# A nanobody against the TrbC surface

The binder covers a patch formed by a helix, a short strand and neighbouring residues of TrbC, a Type-F conjugative transfer system pilin assembly protein from Orientia tsutsugamushi. All structures and binding effects described here come from computation, not experiment.

Target: MVIRVMMLMVLLFVNNANAFFLDKQKTFIFVSFSMSDEALKSYFAESQKAGAQLVMRGLINNSFTQTKNKTMELGISFDIDPSLFEQYKIDVVPVIVIDDKKED

Starting nanobody: QVQLQESGGGLVQAGGSLRLSCAASGRTDSLEAMAWFRQTPGKEREFVAAIPLDVPIRLYADSVKGRLTISRGNAKNTVSLQMNVLKPDDTAVYYCAASDDWDRRDYRYWGQGTQVTVSS

Predicted complex (target, then binder):
Amino acid sequence: MVIRVMMLMVLLFVNNANAFFLDKQKTFIFVSFSMSDEALKSYFAESQKAGAQLVMRGLINNSFTQTKNKTMELGISFDIDPSLFEQYKIDVVPVIVIDDKKED
Amino acid sequence: QVQLQESGGGLVQAGGSLRLSCAASGRTDSLEAMAWFRQTPGKEREFVAAIPLDVPIRLYADSVKGRLTISRGNAKNTVSLQMNVLKPDDTAVYYCAASDDWDRRDYRYWGQGTQVTVSS
């Protein structure tokens, strides 16, 4: 989380002056099955547009079957990764985290 | 009968990367998930990551800290484990496993393992 470069130059293709390239960044969208189905679908759609990763802490009732069934019902995809919740200290959802890599 | 074959292990310097692969063959129609485990001598096998074969979910162990990424391979019933920023503590035998009853967390099928050694 300490890698960060924020160069807000919206001049890439528009001005053709130069392409200012920084190292890849990672964007996470932290969510939970306690959120409404519509909210989860909306955040999933945003994750696809942004190239972000949708992340949950755990399974529904610690059940693969219940989680699989809900996933298929909603038509979403995501990672279950409690270590990311711990790394970014996520206590409440939804949260969007942009983890920029610092300039070399 | 299901056979699992790991590949991609080896010796790598700390900070380096490796990509492990596993292919399942045989009677794979009943498989529900494939997973990676690792084991150091004198310790129990440790879950690393799993991927169900019929739904787009990836599950990671608490201990992996975002450095390991499981994905489906190009071939049917193939999974890979991308390992980045490797540390000496990642030295272990990495086992591919598969389950035909994932809700019980019962991995019935196991590969022979592939050694990963991270040197300082």
């Amino acid at each position: 989380m300490v890698i960060r470069v924020m160069m807000l130059m919206v001049l890439l293709f528009v001005n053709n002056a130069n392409a200012f390239f920084l190292d890849k960044q990672k964007t996470f969208i932290f969510v939970s099955f306690s959120m409404s189905d519509e909210a989860l679908k909306s955040y999933f759609a945003e994750s696809q547009k942004a190239g972000a990763q949708l992340v949950m802490r755990g399974l529904i009732n610690n059940s693969f079957t219940q989680t699989k069934n809900k996933t298929m019902e909603l038509g979403i995809s995501f990672d279950i990764d409690p270590s990311l919740f711990e790394q970014y200290k996520i206590d409440v959802v939804p949260v969007i985290v942009i983890d920029d890599k610092k300039e070399d | 009968q299901v056979q699992l074959q790991e590949s991609g292990g080896g010796l790598v310097q700390a900070g380096g990367s490796l990509r492990l692969s596993c292919a399942a063959s045989g009677r794979t129609d009943s498989l529900e998930a494939m997973a990676w485990f690792r084991q150091t001598p004198g310790k129990e096998r440790e879950f690393v990551a799993a991927i169900p074969l019929d739904v787009p979910i990836r599950l990671y162990a608490d201990s992996v800290k975002g450095r390991l990424t499981i994905s489906r391979g190009n071939a049917k019933n193939t999974v890979s484990l991308q390992m980045n920023v490797l540390k000496p503590d990642d030295t272990a035998v990495y086992y591919c496993a598969a389950s035909d009853d994932w809700d019980r967390r019962d991995y019935r099928y196991w590969g022979q393992g592939t050694q990963v050694t991270v040197s300082s």

Residues are numbered sequentially along each chain, not by an antibody scheme. Mutations are always in the binder. Each variant is built on and compared with the working design, the best so far, and is dropped unless it improves on it.

## The CDR2 strand and the CDR3 loop

Binder I57 packs on target T71, F78 and I80. R58 pairs its backbone with target F78 and I80 and forms a salt bridge with D79, while D103 hydrogen-bonds to target T65 and the F64 backbone. Were the binder to carry I57A, R58Q and D103N, how would it fare?

Result: Likely far worse. The model finds no reliable placement for it. Hydrophobic bulk and both charges go at once, so no single mutation can be blamed.

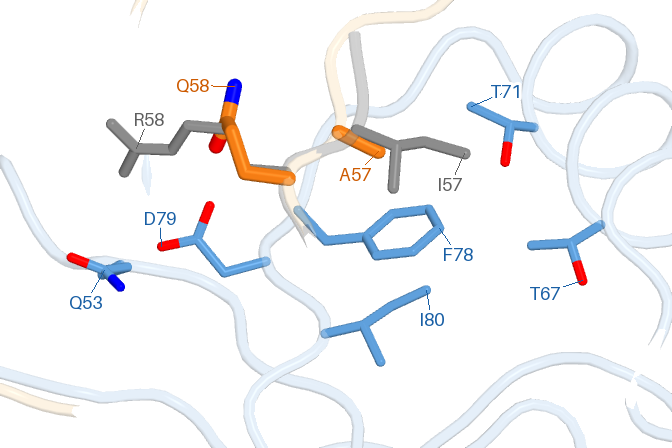
I57A and R58Q overlaid on the earlier pose near target T71, F78, D79 and I80, with old side chains gray, new ones orange and target residues blue. The close-ups each come from a single predicted structure, whose polar contacts are dashed; some don't hold up in repeat predictions, and the text doesn't count them.

Binder D103 lies against target F64 and T65, hydrogen-bonding to their backbone and to the threonine side chain. Does D103A alone compromise binding?

Result: Yes, severely, by prediction. No convincing complex emerges. Alanine's side chain cannot accept hydrogen bonds, which suggests that these bonds anchor CDR3 to the helix.

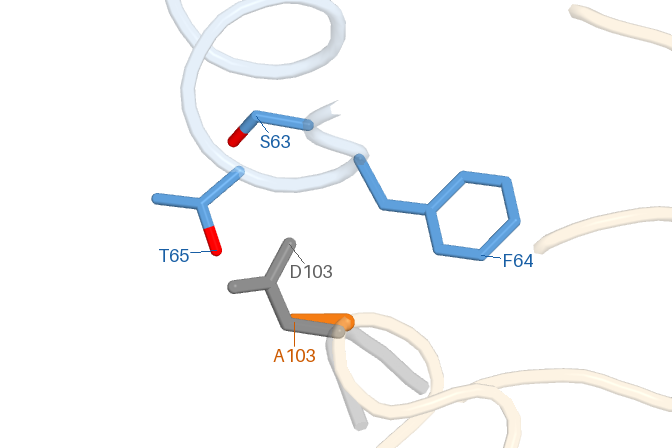
D103A overlaid on the earlier pose beside target S63, F64 and T65.

Binder I57 and L59 share target I80, with L59 also touching F64, and D103 holds T65. Is the variant with I57V, L59Y and D103N better, worse or tied?

Result: Worse, in the model. The binder adopts another pose, with V57 on target Y88 and D99, Y59 on Y88 and V97, and N103 hydrogen-bonded to K89. The original fit seems disturbed, but the mutations cannot be judged separately.

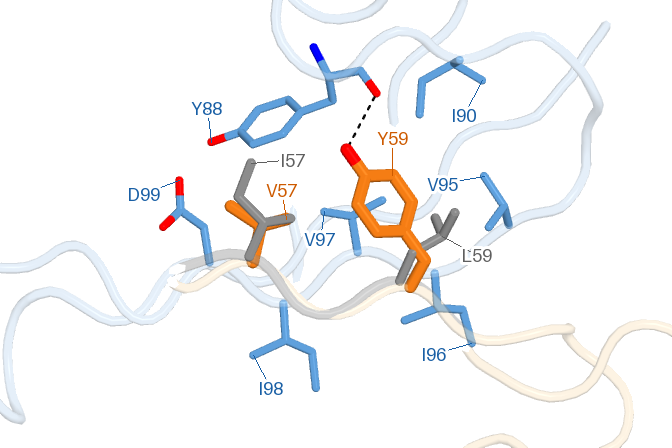
I57V and L59Y near target Y88, V97 and D99, with the old binder overlaid on the new pose.

## Facing the helix at F64 and K68

Binder D54 forms a salt bridge with target K68, D103 bonds to T65, and R105 rests on F64. Are D54H, D103S and R105Y worth making together?

Result: Probably not; binding is predicted to fall sharply. The binder has no dependable pose. Losing both aspartates along the helix is a plausible cause, though the tyrosine may contribute.

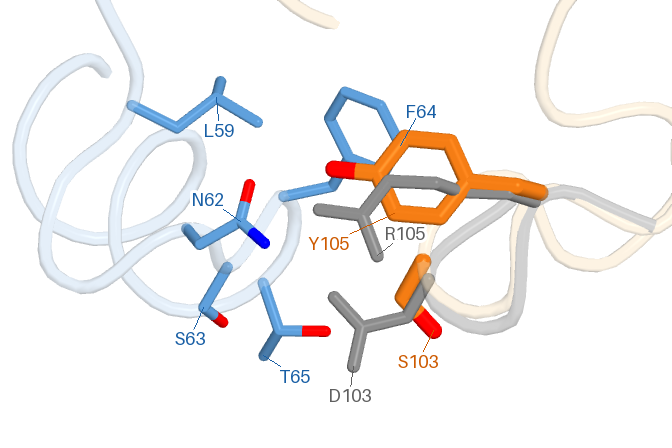
D103S and R105Y overlaid on the earlier pose near target N62, F64 and T65.

Binder W102, in CDR3, packs against target F64. Does W102V make the binder stick better?

Result: No, predicted binding is worse. Valine still reaches F64, but probably covers its ring less fully than the broad tryptophan does.

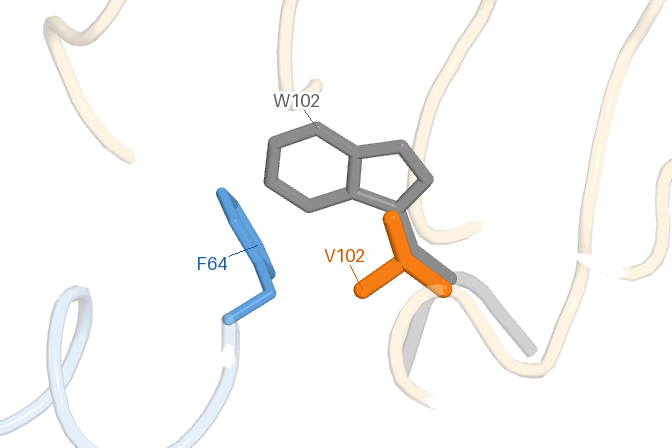
W102V beside target F64.

Binder D54 pairs with the positive charge of target K68. Where does D54L land relative to the working design?

Result: Far below it, by prediction. The model cannot settle on a pose. Leucine is close to aspartate in size but offers lysine's amino group no polar partner, which may explain the loss.

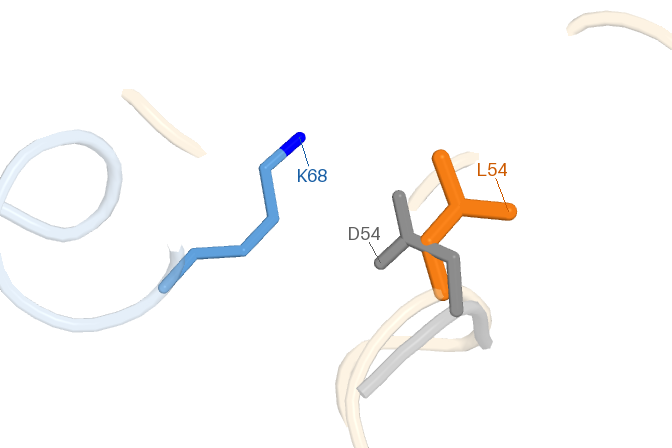
D54L overlaid on the earlier pose beside target K68.

Were the binder to carry D54F, putting a ring in place of that same salt bridge to target K68, how would it fare?

Result: Likely far worse. F54 makes no lasting contact with the target. As with leucine, a nonpolar side chain seems a poor substitute here.

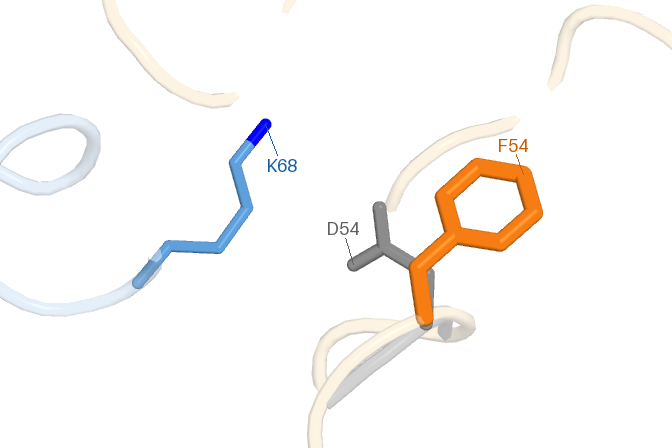
D54F shown with target K68.

## Where CDR2 and CDR3 meet the helix

Binder L59 sits against target F64 and I80. Does L59Y alone compromise binding?

Result: No, it is a predicted improvement, and Y59 joins the working design. Tyrosine keeps those partners and also reaches the target's own L59, while binder D54 now packs on K68. The larger ring probably fills this hydrophobic patch better, a benefit hidden in the earlier triple variant.

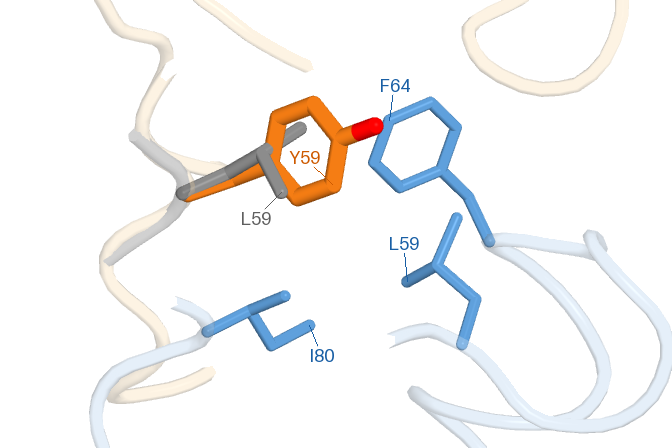
Binder L59Y among target L59, F64 and I80.

Binder D54 now has both packing and a salt bridge with target K68. Is D54Q better, worse or tied?

Result: Better, in the model, and Q54 is carried forward. Glutamine hydrogen-bonds to K68 and packs on it. Binder V55 gains packing on target T71, while D103 loses its packing on F64. Given the leucine and phenylalanine variants, this position seems to need a suitable polar partner for lysine more than a negative charge.

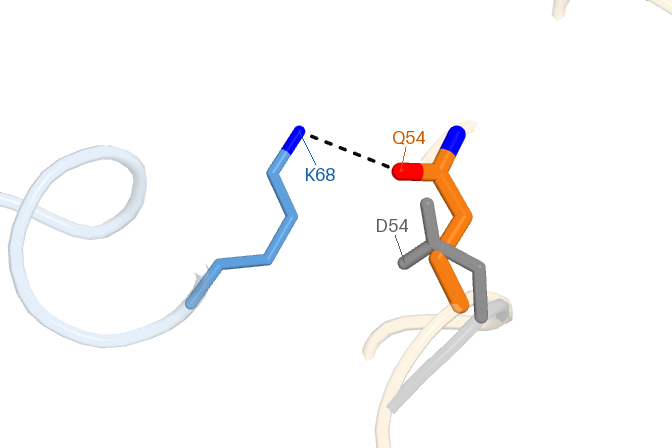
D54Q beside target K68.

In the working design, binder R105 hydrogen-bonds to target N62 and packs on F64. Is R105Q worth making?

Result: Not for binding; little change is expected, so R105 stays. Glutamine keeps the F64 contact without the bond to N62, suggesting that neither that bond nor the positive charge adds much.

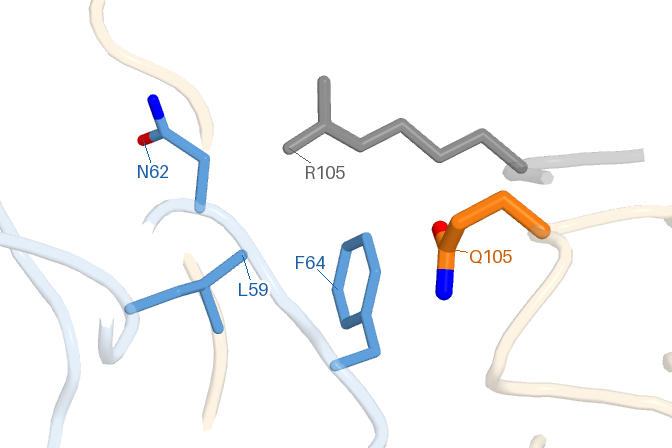
R105Q near target L59, N62 and F64.

Binder D103 still hydrogen-bonds to target T65 and the F64 backbone. Does D103S make the binder stick better?

Result: No, predicted binding is much worse. S103 finds no stable partner and the pose shifts, separating binder V55 from target T71 and Y59 from F64, and breaking a backbone bond between P56 and target S77. Serine is polar, but presumably too short or too weak an acceptor to replace the carboxylate.

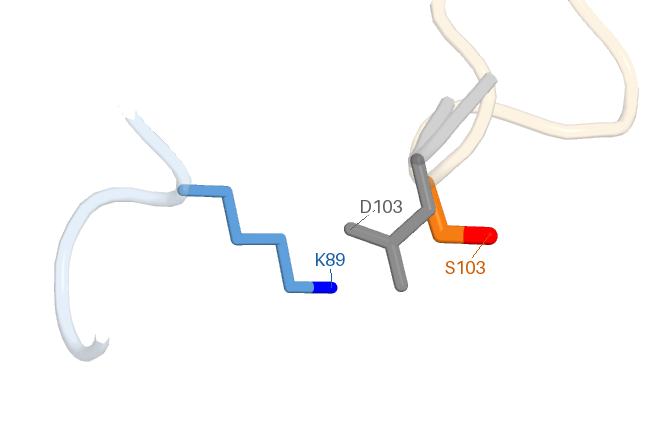
D103S with target K89, the old binder overlaid on the new pose.

Binder Q54 bonds to target K68, Y59 packs on target L59, F64 and I80, and R105 touches N62 and F64. Where does the variant with Q54D, Y59L and R105E land?

Result: Far below the working design, by prediction. D54 regains its salt bridge, but position 59 no longer reaches target L59, E105 sits out of contact, and binder V64 loses a backbone bond to target S83. Undoing the earlier gains probably accounts for some of the drop, leaving the share of R105E uncertain.

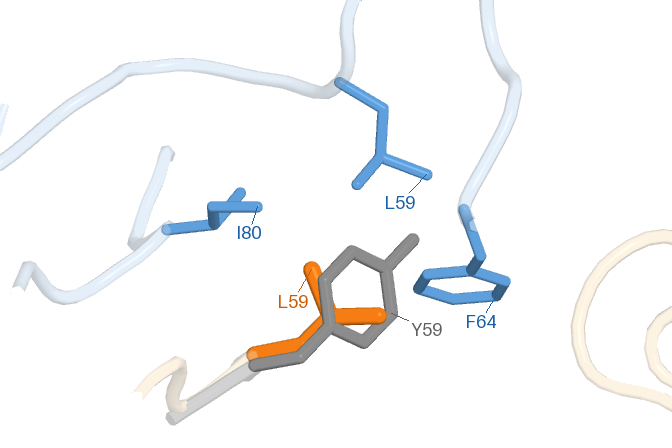
Binder Y59L among target L59, F64 and I80.

## Around the target strand and T65

Binder I57 nestles among target T71, F78 and I80. Were the binder to carry I57K, how would it fare?

Result: Likely far worse. No trustworthy pose is found. Lysine would bring a charge into a largely hydrophobic hollow, where shedding its water is probably costly.

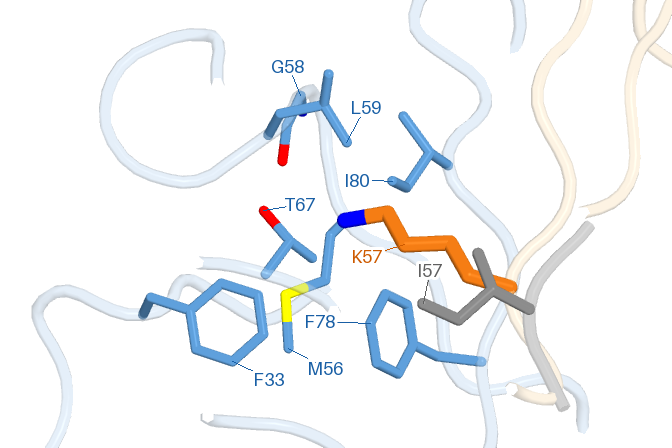
I57K overlaid on the earlier pose near target L59, T67, F78 and I80.

Binder I57 and Y59 both pack on target I80, and R58 between them pairs with the strand and its D79. Does combining I57K, R58V and Y59T compromise binding?

Result: Yes, heavily, according to the model, which again cannot place the binder with confidence. I57K does this by itself, so the variant says little about the other mutations.

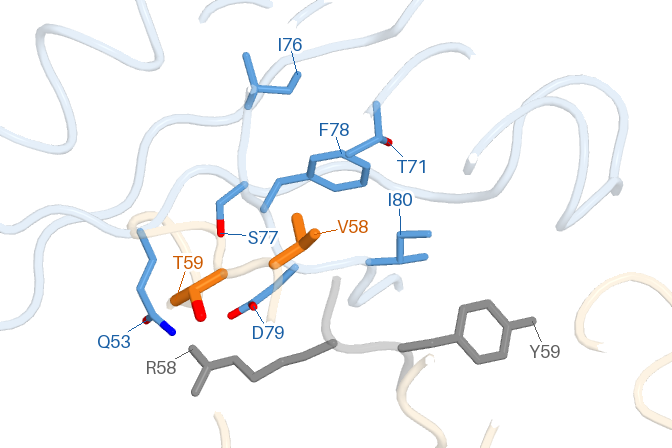
R58V and Y59T overlaid on the earlier pose near target F78, D79 and I80.

Binder D103 accepts hydrogen bonds from target T65 and the F64 backbone. Is D103K better, worse or tied?

Result: Far worse, by prediction, with no well-defined complex. Lysine's side chain cannot accept those bonds, and its charge may also be unwelcome near target K68.

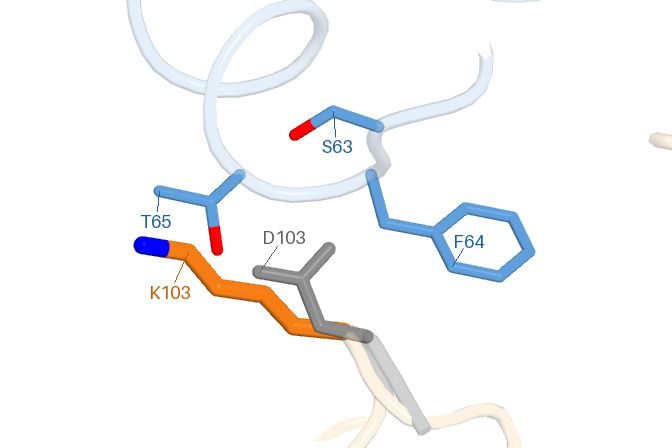
D103K overlaid on the earlier pose beside target S63, F64 and T65.

Binder Y59 spans target L59, F64 and I80. Is Y59E worth making?

Result: Probably not; a large fall in binding is predicted. Glutamate touches only F64. Binder P56 gains packing on target T71, but hydrogen bonds to target S77, S83 and N62 disappear. A carboxylate appears ill suited to a patch that accommodates leucine and favors tyrosine.

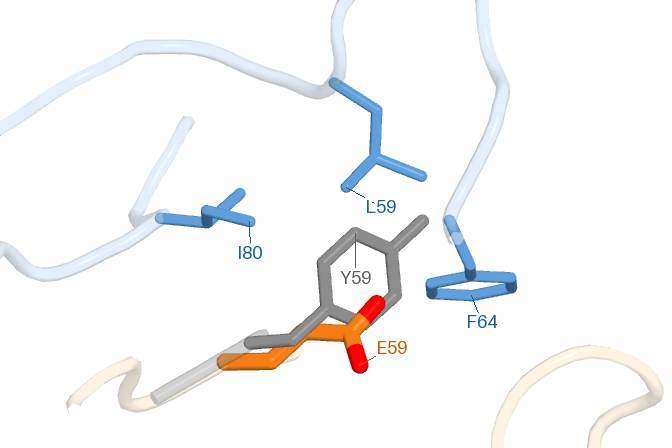
Binder Y59E with target L59, F64 and I80.

Binder E32, in CDR1, has no regular target partner. P56 touches target S77 and pairs its backbone with F78, and R105 contacts N62 and F64. Do E32D, P56G and R105Q together make the binder stick better?

Result: Yes, predicted binding improves, and all three enter the working design. D32 just grazes target K68, G56 keeps the F78 backbone bond but leaves S77, and Q105 stays on F64. Binder I57 gains target T67, W102 gains K68, and D103 trades its bonds to the target backbone for a salt bridge with K68. Glycine's flexibility may let the loops reseat, but no mutation is isolated as the cause, and R105Q alone was neutral.

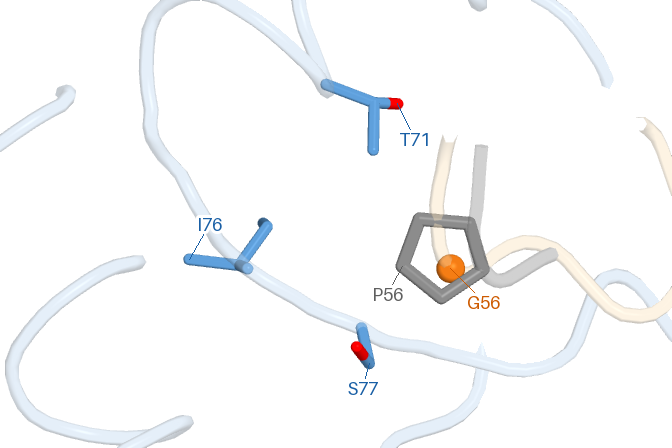
P56G near target T71, I76 and S77.

Binder G56 and R58 pair with the target strand, R58 also bridges to D79, and D103 engages target T65 and K68. Where does the variant with G56I, R58K and D103E land?

Result: Far below the working design, by prediction, and without a credible pose. The charges are preserved, so altered reach or crowding at position 56 may be responsible, though the effects cannot be separated.

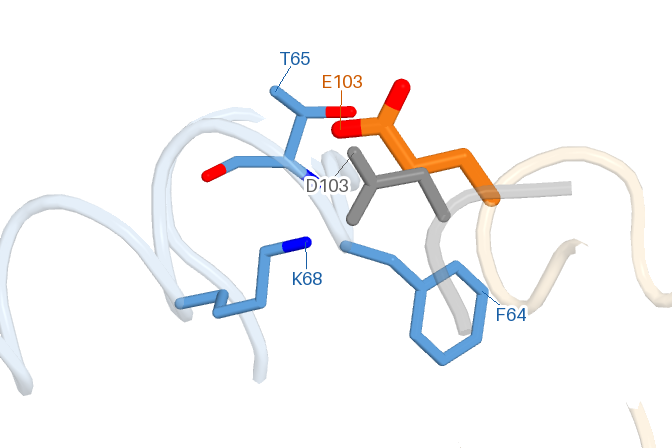
D103E overlaid on the earlier pose beside target F64, T65 and K68.

## The whole interface

The best design carries E32D, D54Q, P56G, L59Y and R105Q. It is predicted to bind far better than the starting nanobody, with a confidently modelled interface.

Final nanobody: QVQLQESGGGLVQAGGSLRLSCAASGRTDSLDAMAWFRQTPGKEREFVAAIPLQVGIRYYADSVKGRLTISRGNAKNTVSLQMNVLKPDDTAVYYCAASDDWDRQDYRYWGQGTQVTVSS

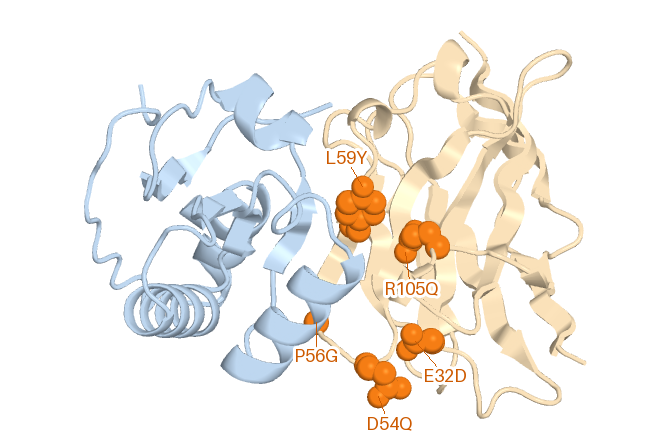
The final complex, with the target pale blue, the binder pale orange and side chains that differ from the start as orange spheres.

What does this target want from a binder? The predictions favor a CDR2 backbone that pairs with target F78 and I80 through binder G56, R58 and Y60, with R58 also meeting target D79. Beside it they favor hydrophobic packing: V55 on target K68, T71 and M72, I57 against F78 and I80, and a tyrosine at 59 across target L59, F64 and I80.

In CDR3, they favor the large ring of W102 on target F64 and an aspartate at 103 for T65 and K68. Position 105 accepts arginine or glutamine. At 54 they favor glutamine, although it is not among the final pose's steady contacts.

They count against lysine at 57, glutamate at 59, leucine or phenylalanine at 54, and valine at 102. They also argue for leaving D103 in place, since every variant that replaces it is predicted to bind less well.